Nanobody design against a Microcystis aeruginosa DUF1257 protein

A tryptophan, the only one in the target sequence, sits on a strand in a site formed by strands, helices and loops. The target is a DUF1257 domain-containing protein from Microcystis aeruginosa, possibly one domain of it, and the binder is a nanobody. Nothing here is measured: structures and binding effects alike are computed predictions.

Target sequence: MQNKRGGGGHFSVLRTKITDPEILVKSLQDLGIIVKREANVRGSNGQRVRVDIVAVLEGDYDLGWIRNTDGSFDLIVDILGVAKKHSQTELINSINAKYAVNKTLKEIKERGLN

Starting nanobody: QVQLQESGGGLVQAGGSLRLSCAASGYTFSILAMGWYRQAPGKEREFVAAIDRRGNTLYADSVKGRFTISRDNAKNTVYLQMNSLKPEDTAVYYCAAFVFTVKLPIYWGQGTQVTVSS

Predicted structure:
Amino acid sequence: MQNKRGGGGHFSVLRTKITDPEILVKSLQDLGIIVKREANVRGSNGQRVRVDIVAVLEGDYDLGWIRNTDGSFDLIVDILGVAKKHSQTELINSINAKYAVNKTLKEIKERGLN
Amino acid sequence: QVQLQESGGGLVQAGGSLRLSCAASGYTFSILAMGWYRQAPGKEREFVAAIDRRGNTLYADSVKGRFTISRDNAKNTVYLQMNSLKPEDTAVYYCAAFVFTVKLPIYWGQGTQVTVSS
């Protein structure tokens, strides 16, 4: 089943600046989040969408990321699920912040600078 | 940047009805997701209802069948119709807007008091 959005149903798609799936996975794991790859994101009313990376959250709603042809990842989320547990918007921001830090650390390590 | 103004709160007898309104400005309303939340004294703020830009809705179990969320994009307004009110519905009701960006920020209104007397 295809994973590209029409925005239909309950899933929303948000373009992100994430381009490195291994850094994303590490960032999720650093936050104590269970990660699945090439799996379905859970949404409201039993809806599912297949994505490249899933953050498995407590409750009935997951976060997902799917890679675009340009290498960037879109965030796939059920916005009604976010509204039901609005603390998840802070979680999304924490994931983005951890990603940015881990990407910077990787770049510093690769350059060998101190 | 989204500014939210609630109205319609007040005192009502149990079994009665009340309609809350929340006018939004400072952003394109038609693409916002909107929600209603409430906080009773001594309790955590809890989810009541939400509506996305396409009109899909979700309700807390405690209000399902009694409350209806709706939106009027021409008036930049979201509504909460509250029927069959119970004393347990007494709370400050807050409107919220979710902006569709990477950070998915939430904007909150100031709240409006709803008091249901027996």

Numbering runs sequentially along each chain and follows no antibody scheme. Every replacement is in the binder, and each variant is built on and compared with the template, the best design so far.

Variant 1. R53T changes a CDR2 arginine with no steady contact, and L104D changes a CDR3 leucine that rests against target Leu14, Ile79, Val82 and Thr89. The pair is predicted to be very harmful, and the template stays. No reliable pose emerges. Burying a carboxylate in this largely nonpolar patch is a likely cost, though neither replacement is tested alone.

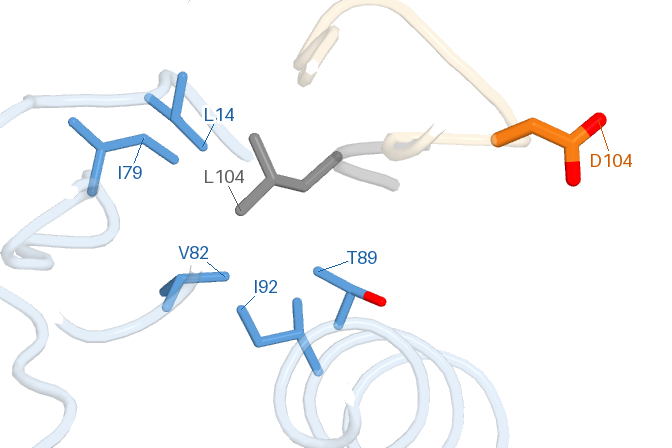
L104D overlaid on the earlier pose near target Leu14, Ile79, Val82 and Thr89, with the old side chain gray, the new one orange and target residues blue. Throughout, dashed lines are the polar contacts of just the one model drawn; the text follows the consensus of the predictions, so the two can differ.

Variant 2. F100Y and I106K alter CDR3, where Phe100 touches target Ser12, Leu14 and Ile79, and Ile106 meets target Thr89. Together they are expected to reduce affinity sharply. The model cannot place the binder with confidence. The added hydroxyl may fit poorly, or lysine may be a poor substitute for a compact nonpolar contact.

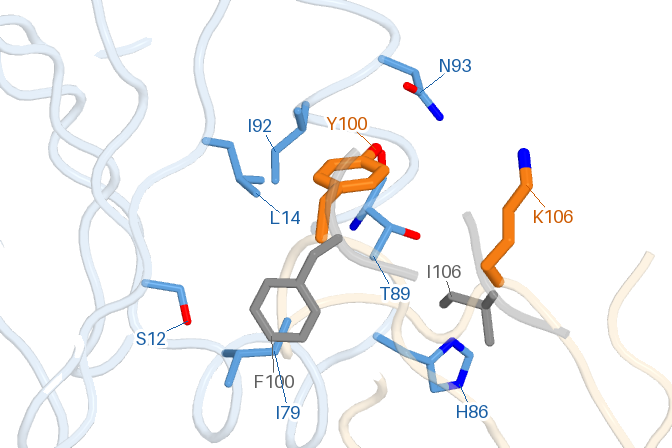
F100Y and I106K overlaid on the earlier pose near target Ser12, Leu14, Ile79 and Thr89.

Variant 3. D52W replaces a CDR2 aspartate beside target Leu80, and F98Y replaces a CDR3 ring lying against target Ile79, Val82, Ala83, His86 and Thr89. The prediction is strongly deleterious, with no dependable pose. Both replacements add bulk at existing contacts, so crowding is plausible.

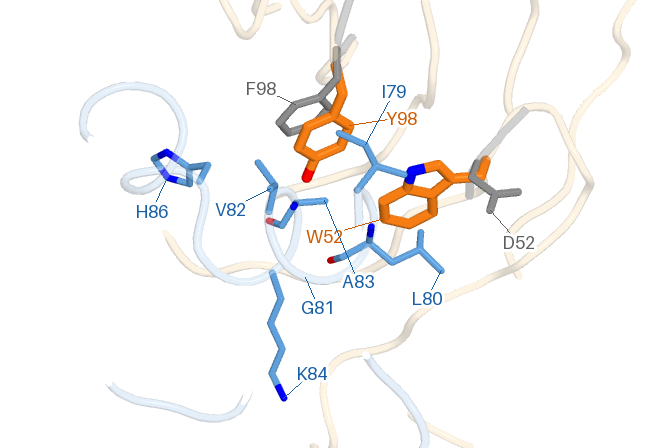
F98Y and D52W overlaid on the earlier pose near target Ile79, Leu80, Ala83 and His86.

Variant 4. F98Y now accompanies L58M, which changes a CDR2 leucine touching target Leu80 and Lys84. This combination is predicted to be very harmful, and its pose is uncertain. Tyr98 is shared with the previous variant, suggesting that its hydroxyl is hard to accommodate against the target helix.

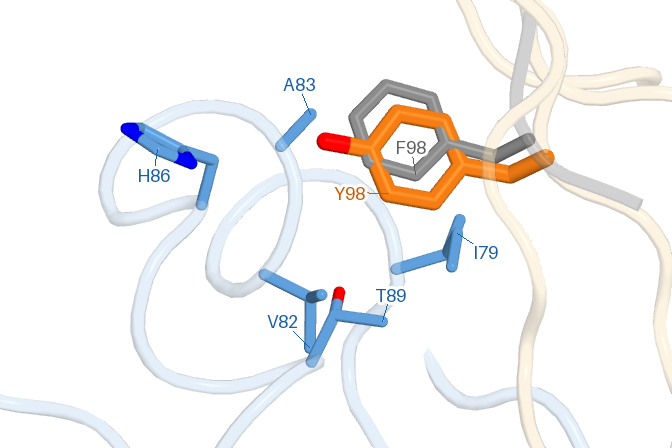
F98Y near target Ile79, Val82, Ala83, His86 and Thr89.

Variant 5. D52E lengthens the acid next to target Leu80, while T57I replaces a CDR2 threonine that only grazes the same leucine. Affinity is expected to fall, and the starting design remains the template. Without a trustworthy pose, the idea that position 52 has little spare room is tentative.

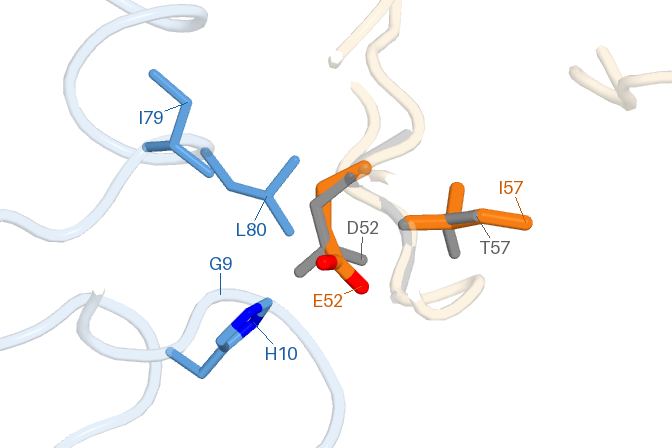
D52E and T57I near target Gly9, His10, Ile79 and Leu80.

Variant 6. L32E puts an acid in place of a CDR1 leucine that has no steady contact. It is predicted to be beneficial and is carried forward. Glu32 reaches target Leu14. In CDR3, Phe100 gains target Arg15, Ile106 gains target His86, and the Leu104 backbone hydrogen-bonds to target Asn93, while Phe98 loses target Ile79 and Val102 loses target Thr16. Glu32 forms no salt bridge, so the benefit may come from the resettling of CDR3.

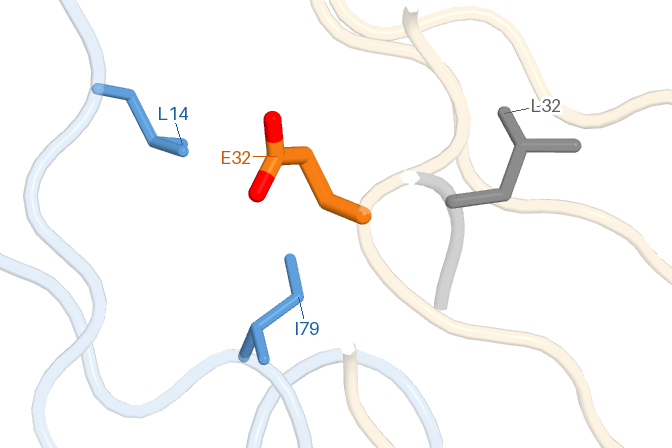
L32E near target Leu14 and Ile79, with the old binder overlaid on the new pose.

Variant 7. L58D replaces the leucine against target Leu80 and Lys84, and F98I replaces the ring against target Val82, Ala83, His86 and Thr89. A large reduction in affinity is expected. No convincing pose is found. A branched isoleucine may fail to cover the helix as a flat ring does, although the pairing leaves the cause open.

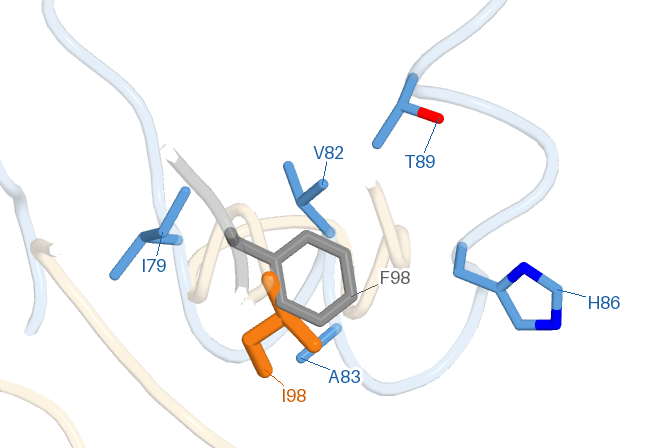
F98I overlaid on the earlier pose near target Val82, Ala83, His86 and Thr89.

Variant 8. Y59A trims a CDR2 tyrosine with no steady contact, and K103V replaces a CDR3 lysine that just brushes target Asn93. The pair is predicted to be helpful, and both enter the template. Val103 settles against Asn93, while Ala59 stays off the target. A short nonpolar side chain may sit better on this helix than a flexible charged one, but an indirect effect of Ala59 is possible.

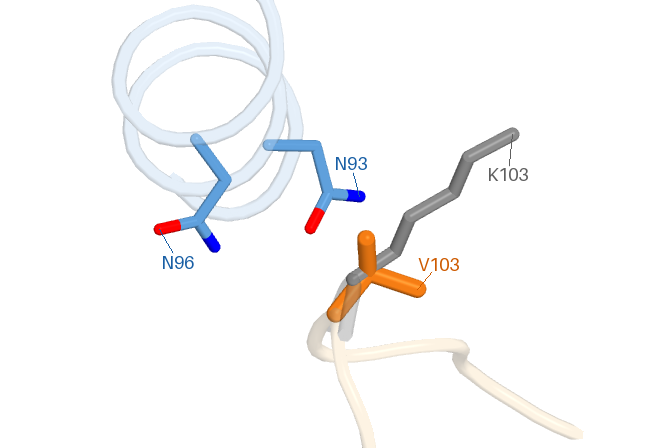
K103V near target Asn93 and Asn96.

Variant 9. L58F enlarges the residue touching target Leu80 and Lys84, and I106L reshapes the one touching target His86 and Thr89. The result is predicted to be harmful, so neither is kept. Phe58 retains the same partners and Leu104 gains target Ile92, but Leu106 loses Thr89. Isoleucine's branching may suit that spot better.

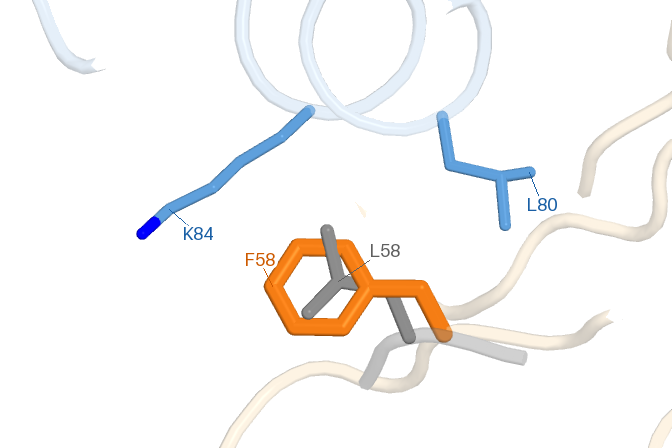
L58F near target Leu80 and Lys84.

Variant 10. F29S removes a CDR1 ring that has no steady contact with the target. The replacement is predicted to be neutral, leaving the template unchanged. Ser29 makes no steady contact either, as fits a position outside the interface.

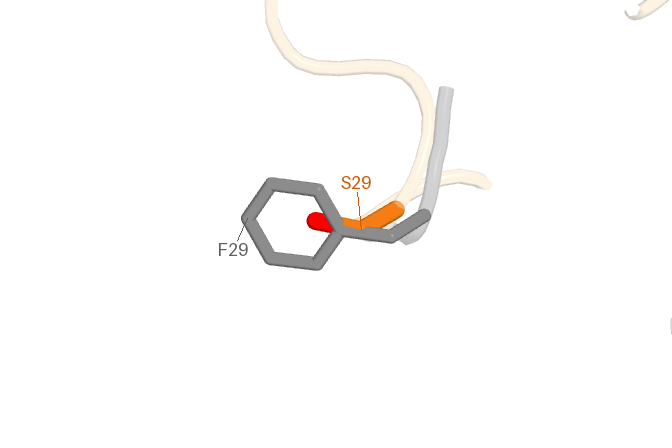
F29S, with no target residue close enough to be drawn.

Variant 11. R54H replaces a CDR2 arginine hydrogen-bonded to the backbone of target Gly9, and T101Y replaces a CDR3 threonine at the fringe of target Arg15. These are predicted to be harmless but bring no gain, and are not adopted. Neither new residue holds a contact, so the bond to this probably flexible, glycine-rich loop seems to matter little.

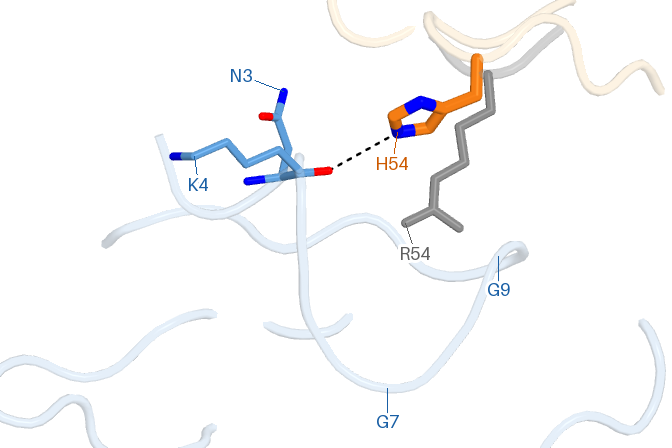
R54H near target Asn3, Lys4, Gly7 and Gly9.

Variant 12. D52P changes the aspartate beside target Leu80, and F100D changes the ring that now lies against target Leu14 and Leu75. The pair is predicted to be severely deleterious, and the binder's placement becomes unreliable. Proline may distort CDR2, and a charge beside these leucines would be costly to strip of water.

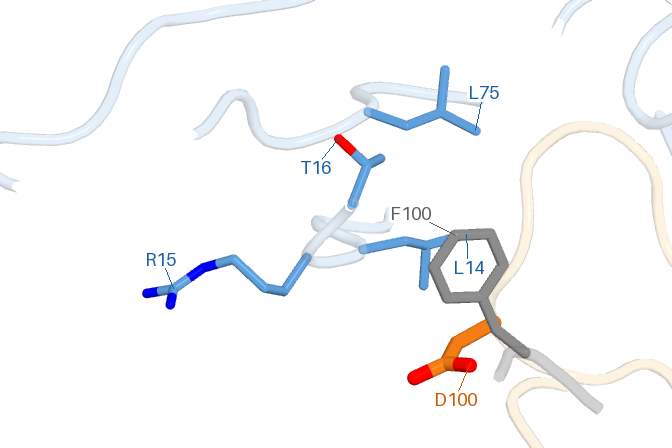
F100D overlaid on the earlier pose near target Leu14, Arg15, Thr16 and Leu75.

Variant 13. L58D returns, replacing the leucine against target Leu80 and Lys84, together with V103I, which extends the valine touching target Asn93. This variant is expected to enhance affinity and becomes the template. The pose shifts: Asp58 forms a salt bridge with Lys84, and Ile103 enters a pocket lined by target Leu24, Trp65, Ile95, Asn96 and Tyr99. Framework Arg45 gains target His86, while Phe98 trades target Val82 and His86 for Ile79. Charge pairing and nonpolar burial could both contribute. That Asp58 is accepted here points to F98I as the likelier problem in variant 7.

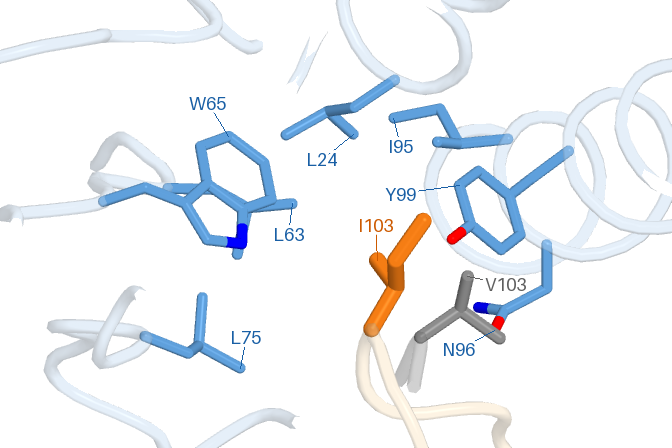
V103I near target Leu24, Trp65, Ile95, Asn96 and Tyr99, with the old binder overlaid on the new pose.

Variant 14. F100N replaces the ring against target Leu14, Arg15, Thr16 and Leu75, and I103V shortens the isoleucine in the Trp65 pocket. Predicted affinity is greatly reduced. In a shifted pose, Asn100 keeps Leu14 and hydrogen-bonds to the Arg15 backbone, but Val103 only skims target Asn93 and Asn96. Emptying the pocket is a plausible cause.

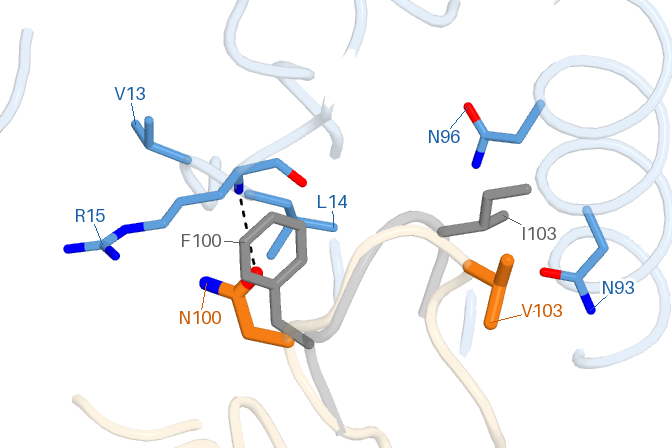
I103V and F100N near target Leu14, Arg15, Asn93 and Asn96, with the old binder overlaid on the new pose.

Variant 15. E32Q and D52S remove the charges from Glu32, which touches target Leu14 and Ile79, and Asp52, which touches target Leu80. The change is predicted to be very harmful. Both new residues keep those partners, so local contacts do not explain it. The pose moves, however, separating Asp58 from target Lys84 and Arg45 from target His86, and one or both acids may help orient the binder.

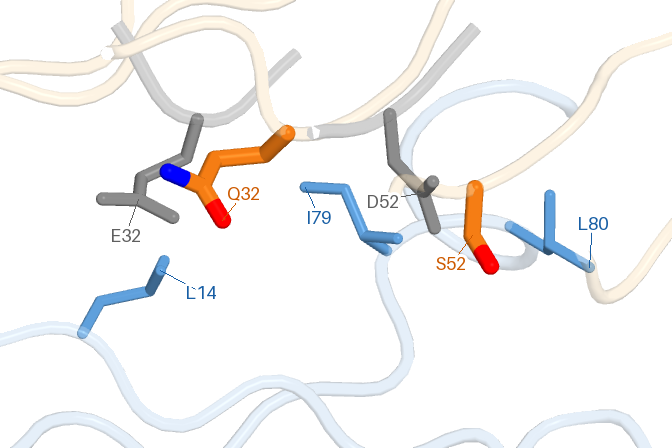
E32Q and D52S near target Leu14, Ile79 and Leu80.

Variant 16. F100L shrinks the residue spanning target Leu14, Arg15, Thr16 and Leu75, while L104W enlarges a leucine touching target Ile79. A strongly deleterious effect is predicted. Leu100 meets target Leu14 and Ile79, and Trp104 reaches target Leu75, Val77, Val82 and Ile92. The pose shifts and Ile103 loses target Leu24, suggesting that the bulky ring gains its contacts at the expense of the overall fit.

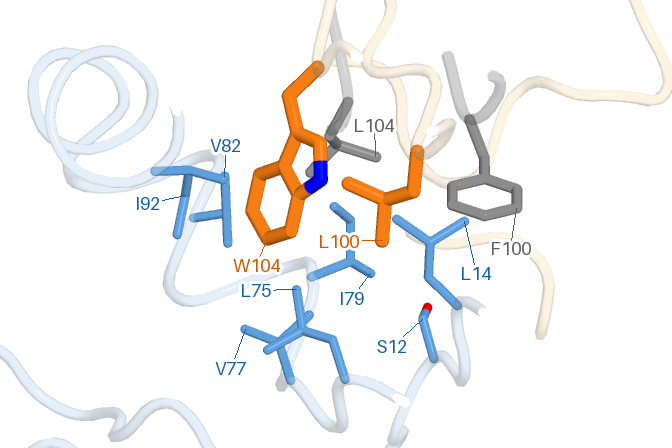
L104W and F100L near target Leu14, Leu75, Val77, Ile79 and Ile92, with the old binder overlaid on the new pose.

Variant 17. E32A truncates the glutamate against target Leu14 and Ile79, and I103E puts an acid in place of the isoleucine in the Trp65 pocket. Together they are expected to reduce affinity substantially. The binder shifts, Ala32 keeps only Ile79, and Glu103 lies outside the pocket, hardly reaching target Asn93. The mostly nonpolar lining probably disfavors a charge, though losing Glu32 may also count.

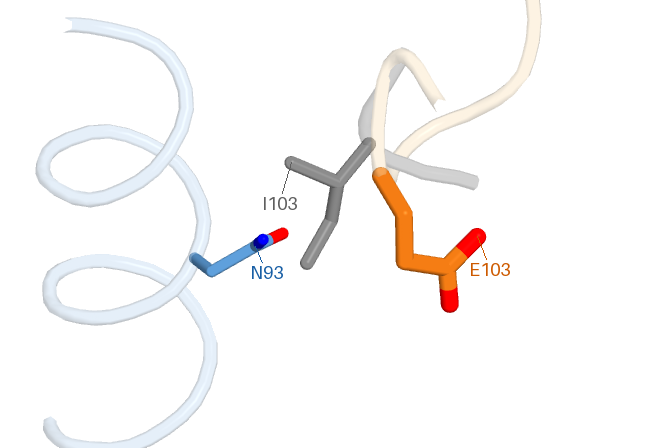
I103E near target Asn93, with the old binder overlaid on the new pose.

Variant 18. F29S again removes the noncontacting CDR1 ring, and F100N replaces the ring against target Leu14, Arg15, Thr16 and Leu75. The pair is predicted to be beneficial and is kept. Ser29 remains off the target, while Asn100 touches Leu14 and hydrogen-bonds to the Arg15 backbone. Ile103 exchanges target Leu24 for Ile18 and binds target Asn96 through a backbone hydrogen bond, and Leu104 regains Leu14. F29S was neutral on an earlier template, so Asn100 is the likelier source of the gain, which in turn implicates I103V in variant 14.

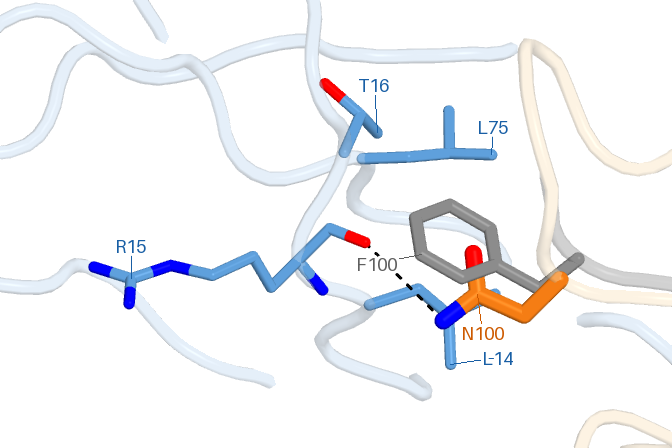
F100N near target Leu14, Arg15, Thr16 and Leu75.

Variant 18 is the best design overall. It carries F29S, L32E, L58D, Y59A, F100N and K103I, has a confidently modelled interface, and is predicted to bind far better than the starting nanobody.

Final nanobody: QVQLQESGGGLVQAGGSLRLSCAASGYTSSIEAMGWYRQAPGKEREFVAAIDRRGNTDAADSVKGRFTISRDNAKNTVYLQMNSLKPEDTAVYYCAAFVNTVILPIYWGQGTQVTVSS

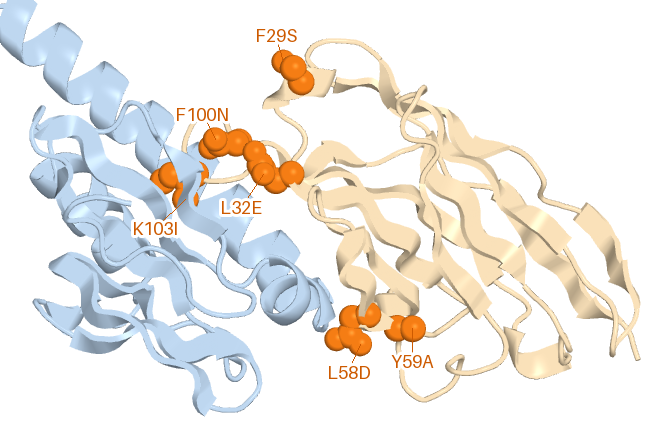
The final complex, with the target pale blue, the binder pale orange and side chains that differ from the start as orange spheres.

On this target, the predictions favor a nonpolar CDR3 core supported by specific polar contacts. Binder position 103 suits an isoleucine that reaches target Ile18, Trp65, Ile95 and Tyr99. Phe98 covers target Ile79, Ala83 and Thr89, Leu104 meets target Leu14 and Ile79, and Ile106 lies along target Thr89, Ile92 and Asn93. Framework Tyr37, Arg45, Phe47 and Trp108 hold the helical surface around target Ala83, Lys84 and His86.

Around that core, the predictions favor aspartate at binder position 58 to pair with target Lys84, a neutral amide at 100 to bond with the target Arg15 backbone, and keeping Glu32 and Asp52. They argue against replacing Phe98 or Asp52, shortening Ile103, adding bulk at 104, and placing acids at 100, 103 or 104 or lysine at 106. These cautions come from paired replacements, so each is less certain for its position alone.